Tuning a minibinder against a Toprim domain-containing protein

The starting design is a helical minibinder of 88 residues that lays its second helix across a mostly helical face of its target, a Toprim domain-containing protein from Candidatus Pacearchaeota.

Target: MNEKLLKEMDNAKGYLIIVEGKKDKWALEQLGFRNIFVIHETGKSLGEKIEQIQQICSKKDKACILTDFDKKGKQMYLLLKSKLNESGVRMYNTLRNSLLKERISHIEGLYKYMEKQEEKNETRRNNS

Starting design: QEESSEEGREELERLLEEAVRRAARESGFSETRLQLAARRLMKKSSNPEELIRAIRRMAERSNPRLRRLYELLLKMVREIAREREERQ

Here is the predicted structure of the unmutated complex.
């Protein structure tokens, strides 16, 4: 298991996590994330969602954008980053960058990825 | 009743969630790693008694570092259970 990744996830649990859909939210909840905002909700404009995020983060919270790493997810990331920066929202980018390095393409699969990594750790021979 | 069974599982989940928080605060173990262990235990448990047995089995089959994680989690679960009984 990548100990650096675990630490970065733990640090991110103090921030607002922004994901694309409900399946992404479910995956993160399994990992213990609780402060999650889902972009693809019905009935709200992007501007309304940015205002909601700003209100949540106005009390010194940072935002961690975890949209997918495919073309659409990267485009959504850049759009959100730009709009949130304009609104004065601070970013925590470390976790997203590490997930990219792990070659994770979709946040929806993150829980199962971590579960499999932990199973490998359990079957590994002792360090001593 | 089905409602009672669902409430019992939700209660177990809350108990284990609190145990994870306490374990993370009292140790250097990753909260994420503790949470992954908790999700595995929830698959094997329907009540606190089954949970305690599942944690003991995992500790017994684990390498020394992971064994310490499960033993800490067991300690927290027992403390929380005792506290709930004392509220009566």

Binder Ser30, Glu31 and Thr32 hydrogen-bond to target Asp10, while binder Leu36 rests against target Leu31, Tyr111, Met114 and Glu118. Around them, binder Arg33, Arg40 and Lys43 form salt bridges with target glutamates. All structures and binding outcomes here come from computation, and none has been measured. Each variant makes replacements in the running best, initially this starting binder.

1. Q: What do R33Y, R40K, K43E and N63A do together? A: They are predicted to impair binding greatly. Binder Tyr33 loses the arginine's salt bridges to target Glu3 and Glu118, and binder Lys40 holds target Glu119 but not Glu122. Binder Glu43 puts a negative charge beside target Glu115, the lysine's former partner. Removing positive charge from this acidic surface is the likely cost.

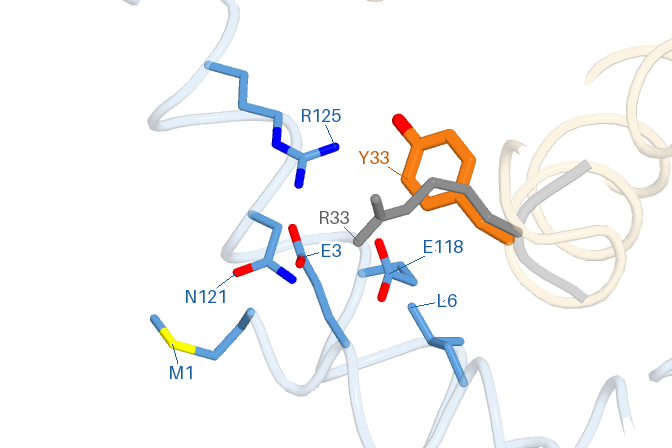
R33Y near target Glu3 and Glu118, with the old side chain gray, the new one orange and target residues blue. Dashes in these pictures mark polar contacts in a single prediction; a bond that most other predictions lack is treated as absent in the text.

2. Q: How does R33E fare with R39Y? A: Modelled binding is severely impaired. Binder Glu33 touches target Leu6 but cannot pair with target Glu3 and Glu118 as arginine does. Binder Tyr39 lies against target Trp26, Gln30 and Tyr111, without the old hydrogen bond to Gln30. The charge reversal is a plausible cause, though it is not tested alone.

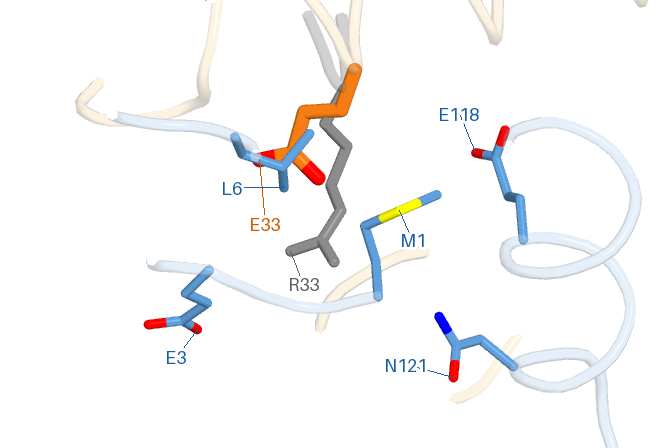
R33E with target Glu3, Leu6 and Glu118.

3. Q: What if R39Y comes with S30P? A: This pair is predicted to impair binding sharply. In the binder loop before helix 2, Pro30 still touches target Leu6 but lacks serine's hydroxyl for bonding to target Asp10. Binder Tyr39 keeps its contact with target Gln30, losing the hydrogen bond there and the contact with target Tyr111. Either replacement could be responsible.

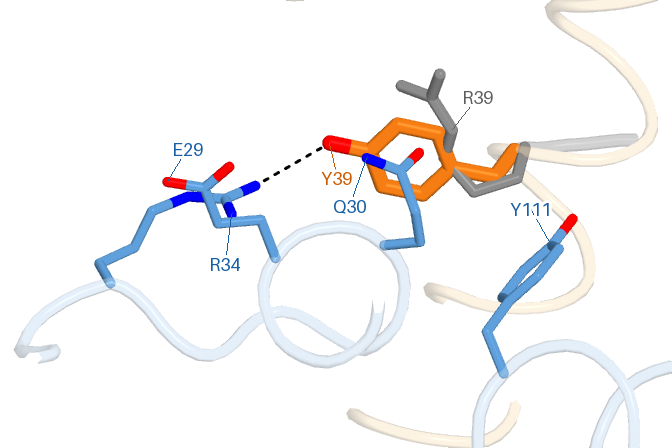
R39Y beside target Gln30 and Tyr111.

4. Q: What follows from T32D and P64G? A: Predicted binding is greatly impaired, and the variant cannot be placed reliably on the target. Binder Thr32 normally touches target Leu6 and Met9 while hydrogen-bonding to target Asp10 and Lys13. Aspartate would remove its methyl group and bring negative charge toward Asp10. Binder Pro64 has no stable target contact, although glycine might loosen helix 4.

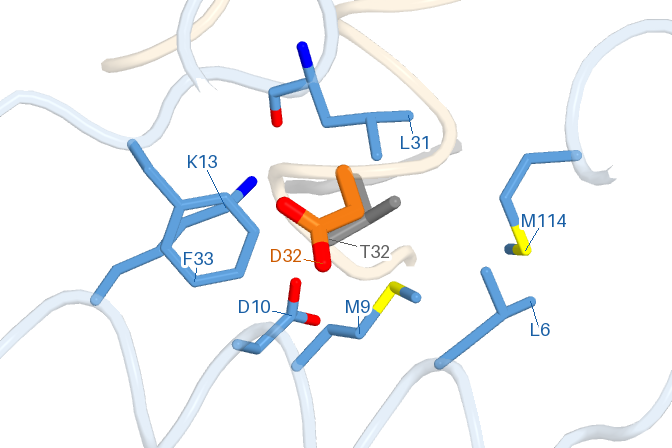
T32D overlaid on the earlier design's pose, with target Leu6, Met9, Asp10 and Lys13.

5. Q: What is the effect of L36I with R65K? A: The variant is predicted to improve binding and becomes the running best, carrying both replacements forward. Binder Ile36 keeps leucine's hydrophobic contacts with target Leu31 and Met114, though not those with Tyr111 and Glu118. On binder helix 4, Lys65 forms a salt bridge to target Glu3, where arginine has no lasting partner. That bridge may help, but the two effects cannot be separated.

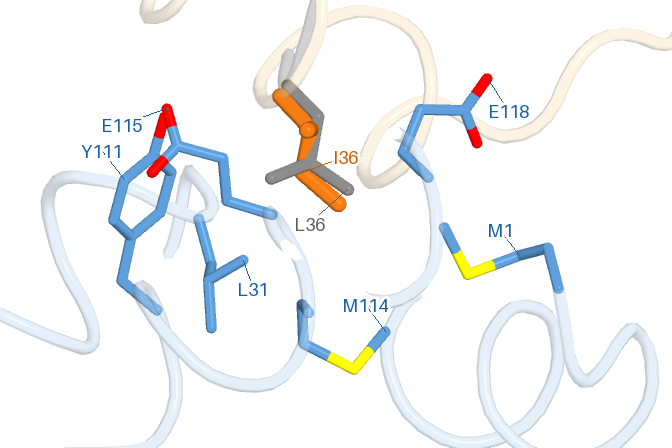
L36I among target Leu31, Tyr111, Met114 and Glu118.

6. Q: How about E31A, T32K, I36M and L66R? A: Computed binding is heavily impaired, with no dependable arrangement of the complex. A long, charged lysine at binder position 32 probably fits poorly where threonine sits against target Leu6 and Met9, and it could repel target Lys13. The other replacements may contribute.

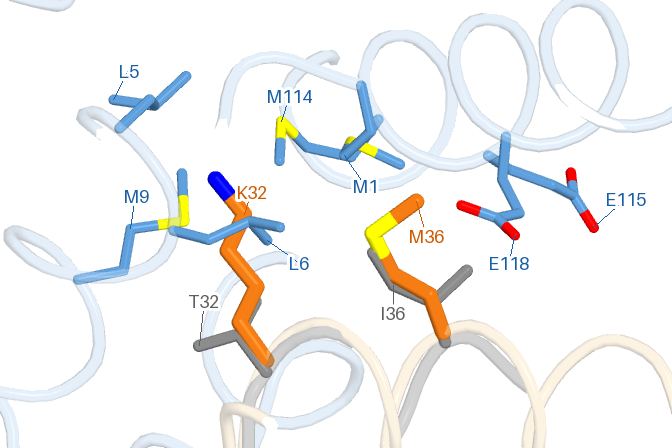
T32K and I36M overlaid on the earlier design's pose, with target Leu6, Met9 and Met114.

7. Q: What happens with E17H, R39E, R40Y and K43R? A: They are expected to impair binding greatly, and the binder's placement becomes uncertain. In the running best, binder Glu17 pairs with target Arg34, and binder Arg40 with target Glu122. Histidine and tyrosine would give up those pairings, while binder Glu39 adds acid to a helix facing target glutamates.

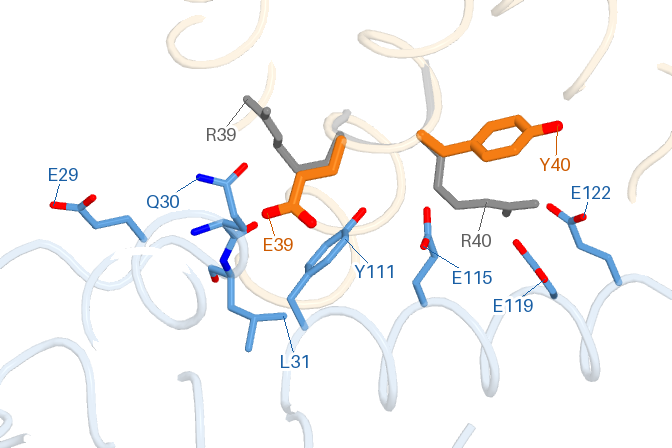
R40Y and R39E overlaid on the earlier design's pose, with target Gln30, Tyr111, Glu115 and Glu122.

8. Q: Where do S30K and Y70D lead? A: They are predicted to impair binding strongly. Binder Lys30 only grazes target Asp10, losing serine's hydrogen bond and its contact with target Leu6. Binder Asp70 loses tyrosine's faint contact with target Glu122, and binder Arg33 and Lys65 both let go of target Glu3. Placing a positive charge near an acid does not guarantee a salt bridge.

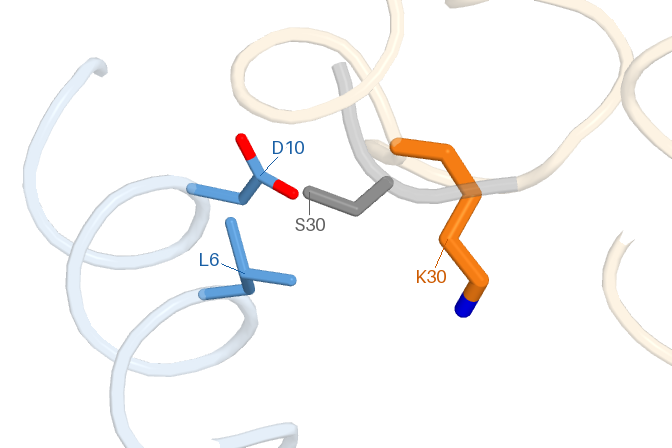
S30K beside target Leu6 and Asp10.

9. Q: What comes of S30H with R39W? A: Binding is impaired in the model. Binder His30 keeps a hydrogen bond to target Asp10, adds one to target Glu3 and touches target Leu6 and Lys7. However, binder Lys65 loses its bridge to Glu3, and binder Trp39 rests on target Gln30 and Tyr111 without arginine's charge or hydrogen bond. These losses may outweigh the added contacts.

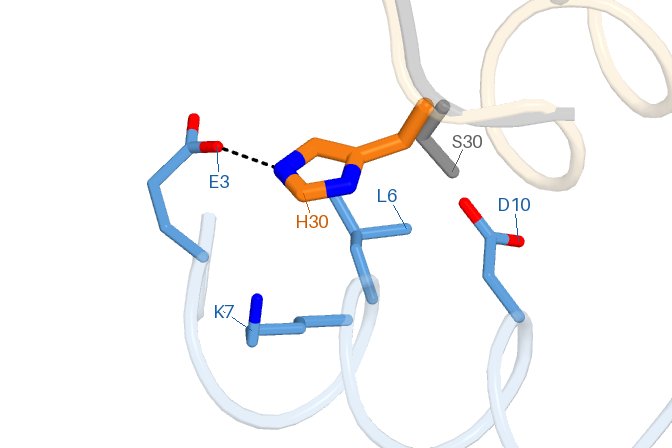
S30H with target Glu3, Leu6, Lys7 and Asp10.

10. Q: What do E31D and K65R change? A: Predicted binding is about the same, so neither is kept. Binder Asp31 retains the backbone hydrogen bond to target Asp10 and gains a salt bridge to target Lys13, but its own charge now sits near Asp10. Attraction and repulsion may cancel. Binder Arg65 pairs with target Glu3 just as lysine does.

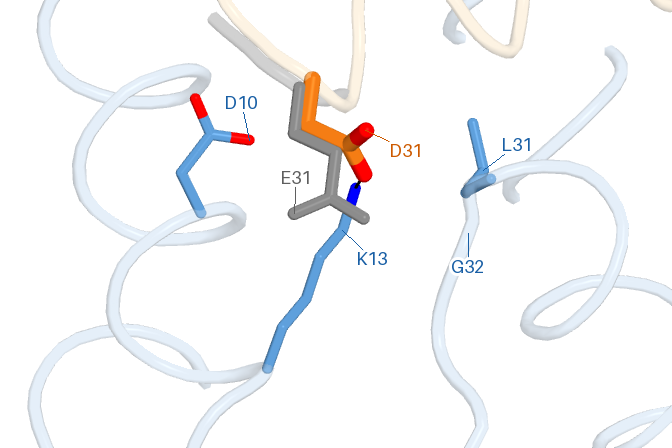
E31D near target Asp10 and Lys13.

11. Q: How do I36P, R40H, K43R and R61A fare? A: They are predicted to impair binding severely, leaving no trustworthy pose. Proline at binder position 36 probably distorts helix 2 where it meets target Leu31 and Met114, since it cannot donate a backbone hydrogen bond. Mostly neutral histidine is also an unlikely substitute for binder Arg40 opposite target Glu122.

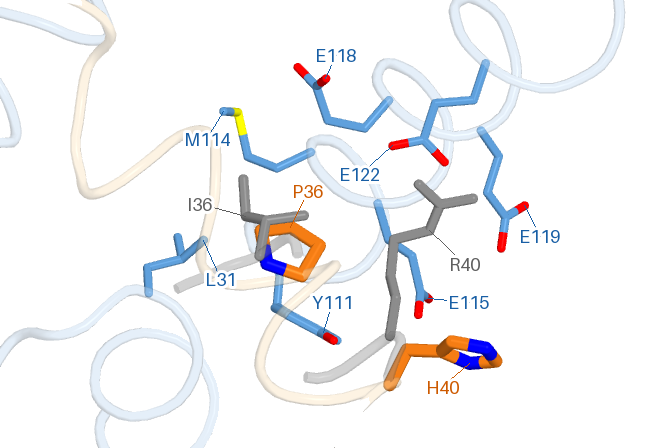
I36P and R40H with target Leu31, Met114, Glu115 and Glu122.

12. Q: What results from S30V, T32S, Q35V and M58H? A: The set is computed to impair binding. Binder Val30 touches target Glu3, Leu6 and Lys7 but loses the hydrogen bond to target Asp10. Binder Ser32 keeps threonine's hydrogen bonds yet, lacking the methyl, no longer reaches target Met9. Binder Val35 loses target Gly32, while binder position 58 stays marginal. Small losses may be adding up.

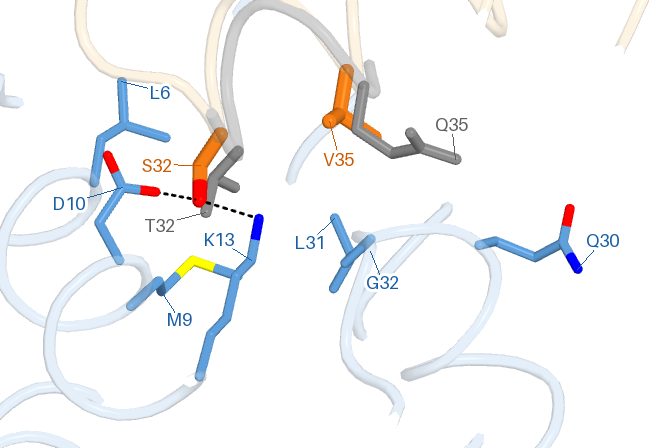
T32S and Q35V with target Met9, Asp10, Leu31 and Gly32.

13. Q: What about E17Y, Q35E, I36T and R39M? A: Modelled binding is greatly impaired. Binder Tyr17 loses the salt bridge to target Arg34, and the smaller, more polar binder Thr36 keeps target Met114 but not Leu31. Binder Glu35 and Met39 preserve the earlier packing, yet they make helix 2 less positive, which probably suits this acidic face poorly.

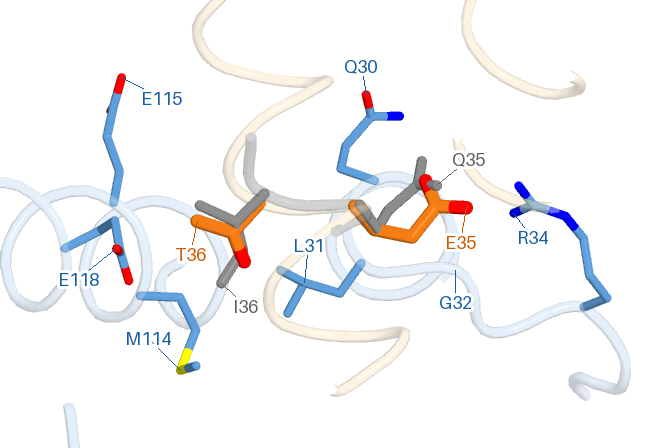
Q35E and I36T with target Leu31, Gly32 and Met114.

14. Q: What happens when T32H joins I36W? A: The pair is expected to impair binding drastically, and no reliable bound structure emerges. Binder Thr32 and Ile36 are compact side chains a helical turn apart, set against target Leu6, Met9, Leu31 and Met114. Rings at both positions may crowd this patch and hold the helix away.

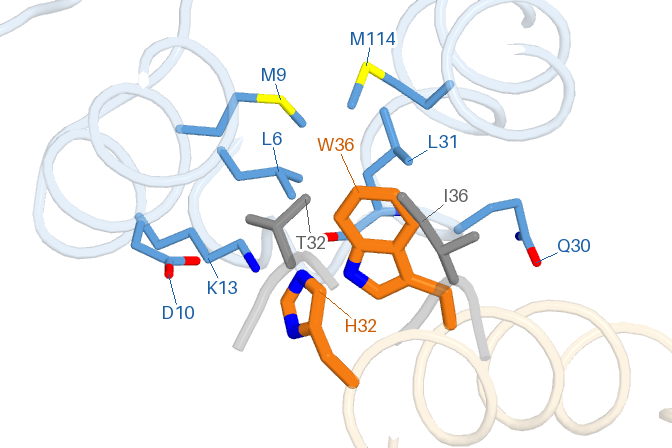
I36W and T32H among target Leu6, Met9, Leu31 and Met114.

15. Q: What do E31D, Q35N, R61A and L66M do together? A: They are predicted to improve binding, and all four pass into the running best. Binder Asp31 again pairs with target Lys13 while lying near target Asp10. Binder Asn35 preserves contact with target Leu31 and Gly32, binder Met66 stays on target Glu122, and binder Ala61 remains peripheral. Binder Thr32, Ile36 and Arg40 gain contacts with target Leu31, Glu115 and Glu119, respectively, although binder Arg39 loses its hydrogen bond to target Gln30. Helix 2 may sit more snugly, but no single replacement can take the credit.

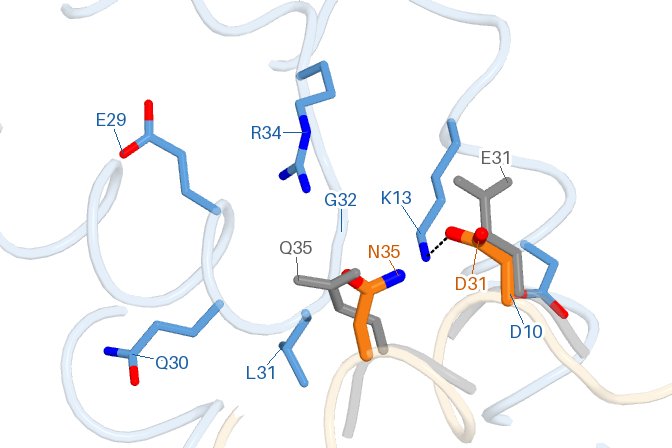
Q35N and E31D with target Asp10, Lys13, Leu31 and Gly32.

16. Q: How does the design respond to R33K, N35E, I36P and K65M? A: Predicted binding is sharply impaired, and the pose is unresolved. Proline again threatens the binder helix where Ile36 meets target Leu31, Tyr111 and Met114. Binder Met65 cannot form a salt bridge to target Glu3, and binder Lys33 may not span target Glu3 and Glu118 as arginine does.

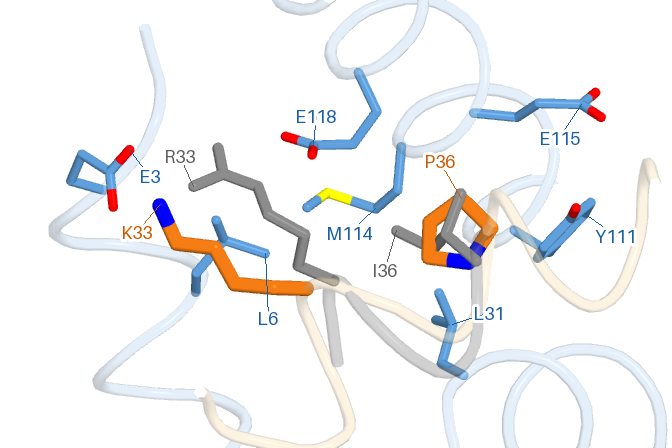
R33K and I36P overlaid on the earlier design's pose, with target Glu3, Leu31, Met114 and Glu118.

17. Q: What is the effect of Q1N, S30H, R39Y and N63D? A: They are predicted to impair binding. Binder Asp63 trades asparagine's hydrogen bonds to the backbone of target Asn121 and Glu122 for a salt bridge with target Arg125. Binder His30 bonds to target Glu3 as well as Asp10, binder Tyr39 stays on target Gln30 and Tyr111, and binder Asn1 has no stable partner. The contacts do not clearly explain the decline.

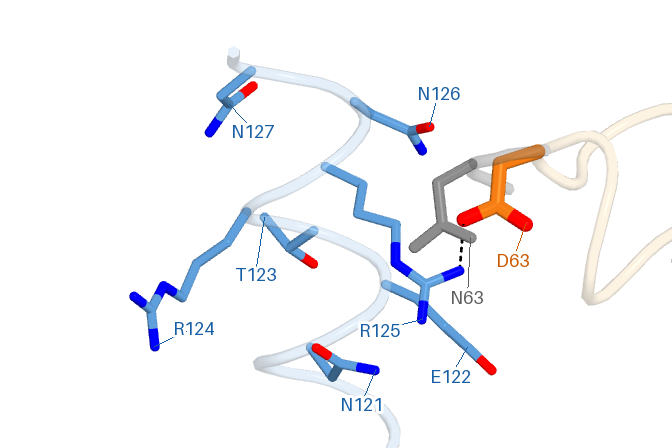
N63D near target Asn121, Glu122, Arg125 and Asn127.

The best design overall is variant 15, which carries E31D, Q35N, L36I, R61A, R65K and L66M. It is predicted to bind better than the start, with a confidently modelled interface.

Final design: QEESSEEGREELERLLEEAVRRAARESGFSDTRLNIAARRLMKKSSNPEELIRAIRRMAEASNPKMRRLYELLLKMVREIAREREERQ

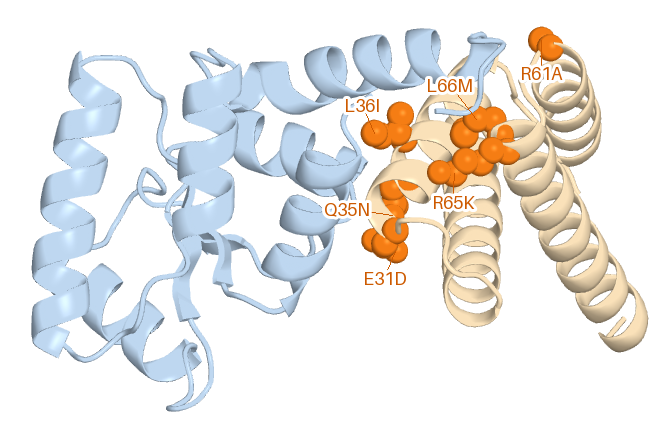
The final complex, with the target pale blue, the binder pale orange and side chains that differ from the start as orange spheres.

The predictions favor a binder whose second helix combines a compact core with a positive rim. At its start, they favor small hydroxyl side chains, Ser30 and Thr32, bonding to target Asp10, with threonine also reaching target Met9. Binder Asp31 can pair with target Lys13. In the middle, an amide at binder position 35 and a hydrophobic Ile36 cover the patch around target Leu31 and Met114, while binder Arg39 lies along target Gln30 and Tyr111.

On the rim, the models favor basic side chains at binder positions 33, 40, 43 and 65, facing target Glu3, Glu115, Glu118 and Glu122. Binder Asn63, Met66 and Tyr70 add support around target Glu122. Because the replacements come in groups, the cautions are inferences: avoid charge or bulk at binder position 32, proline or tryptophan at 36, replacing Ser30, and swapping the basic residues of helix 2 for acidic or aromatic ones.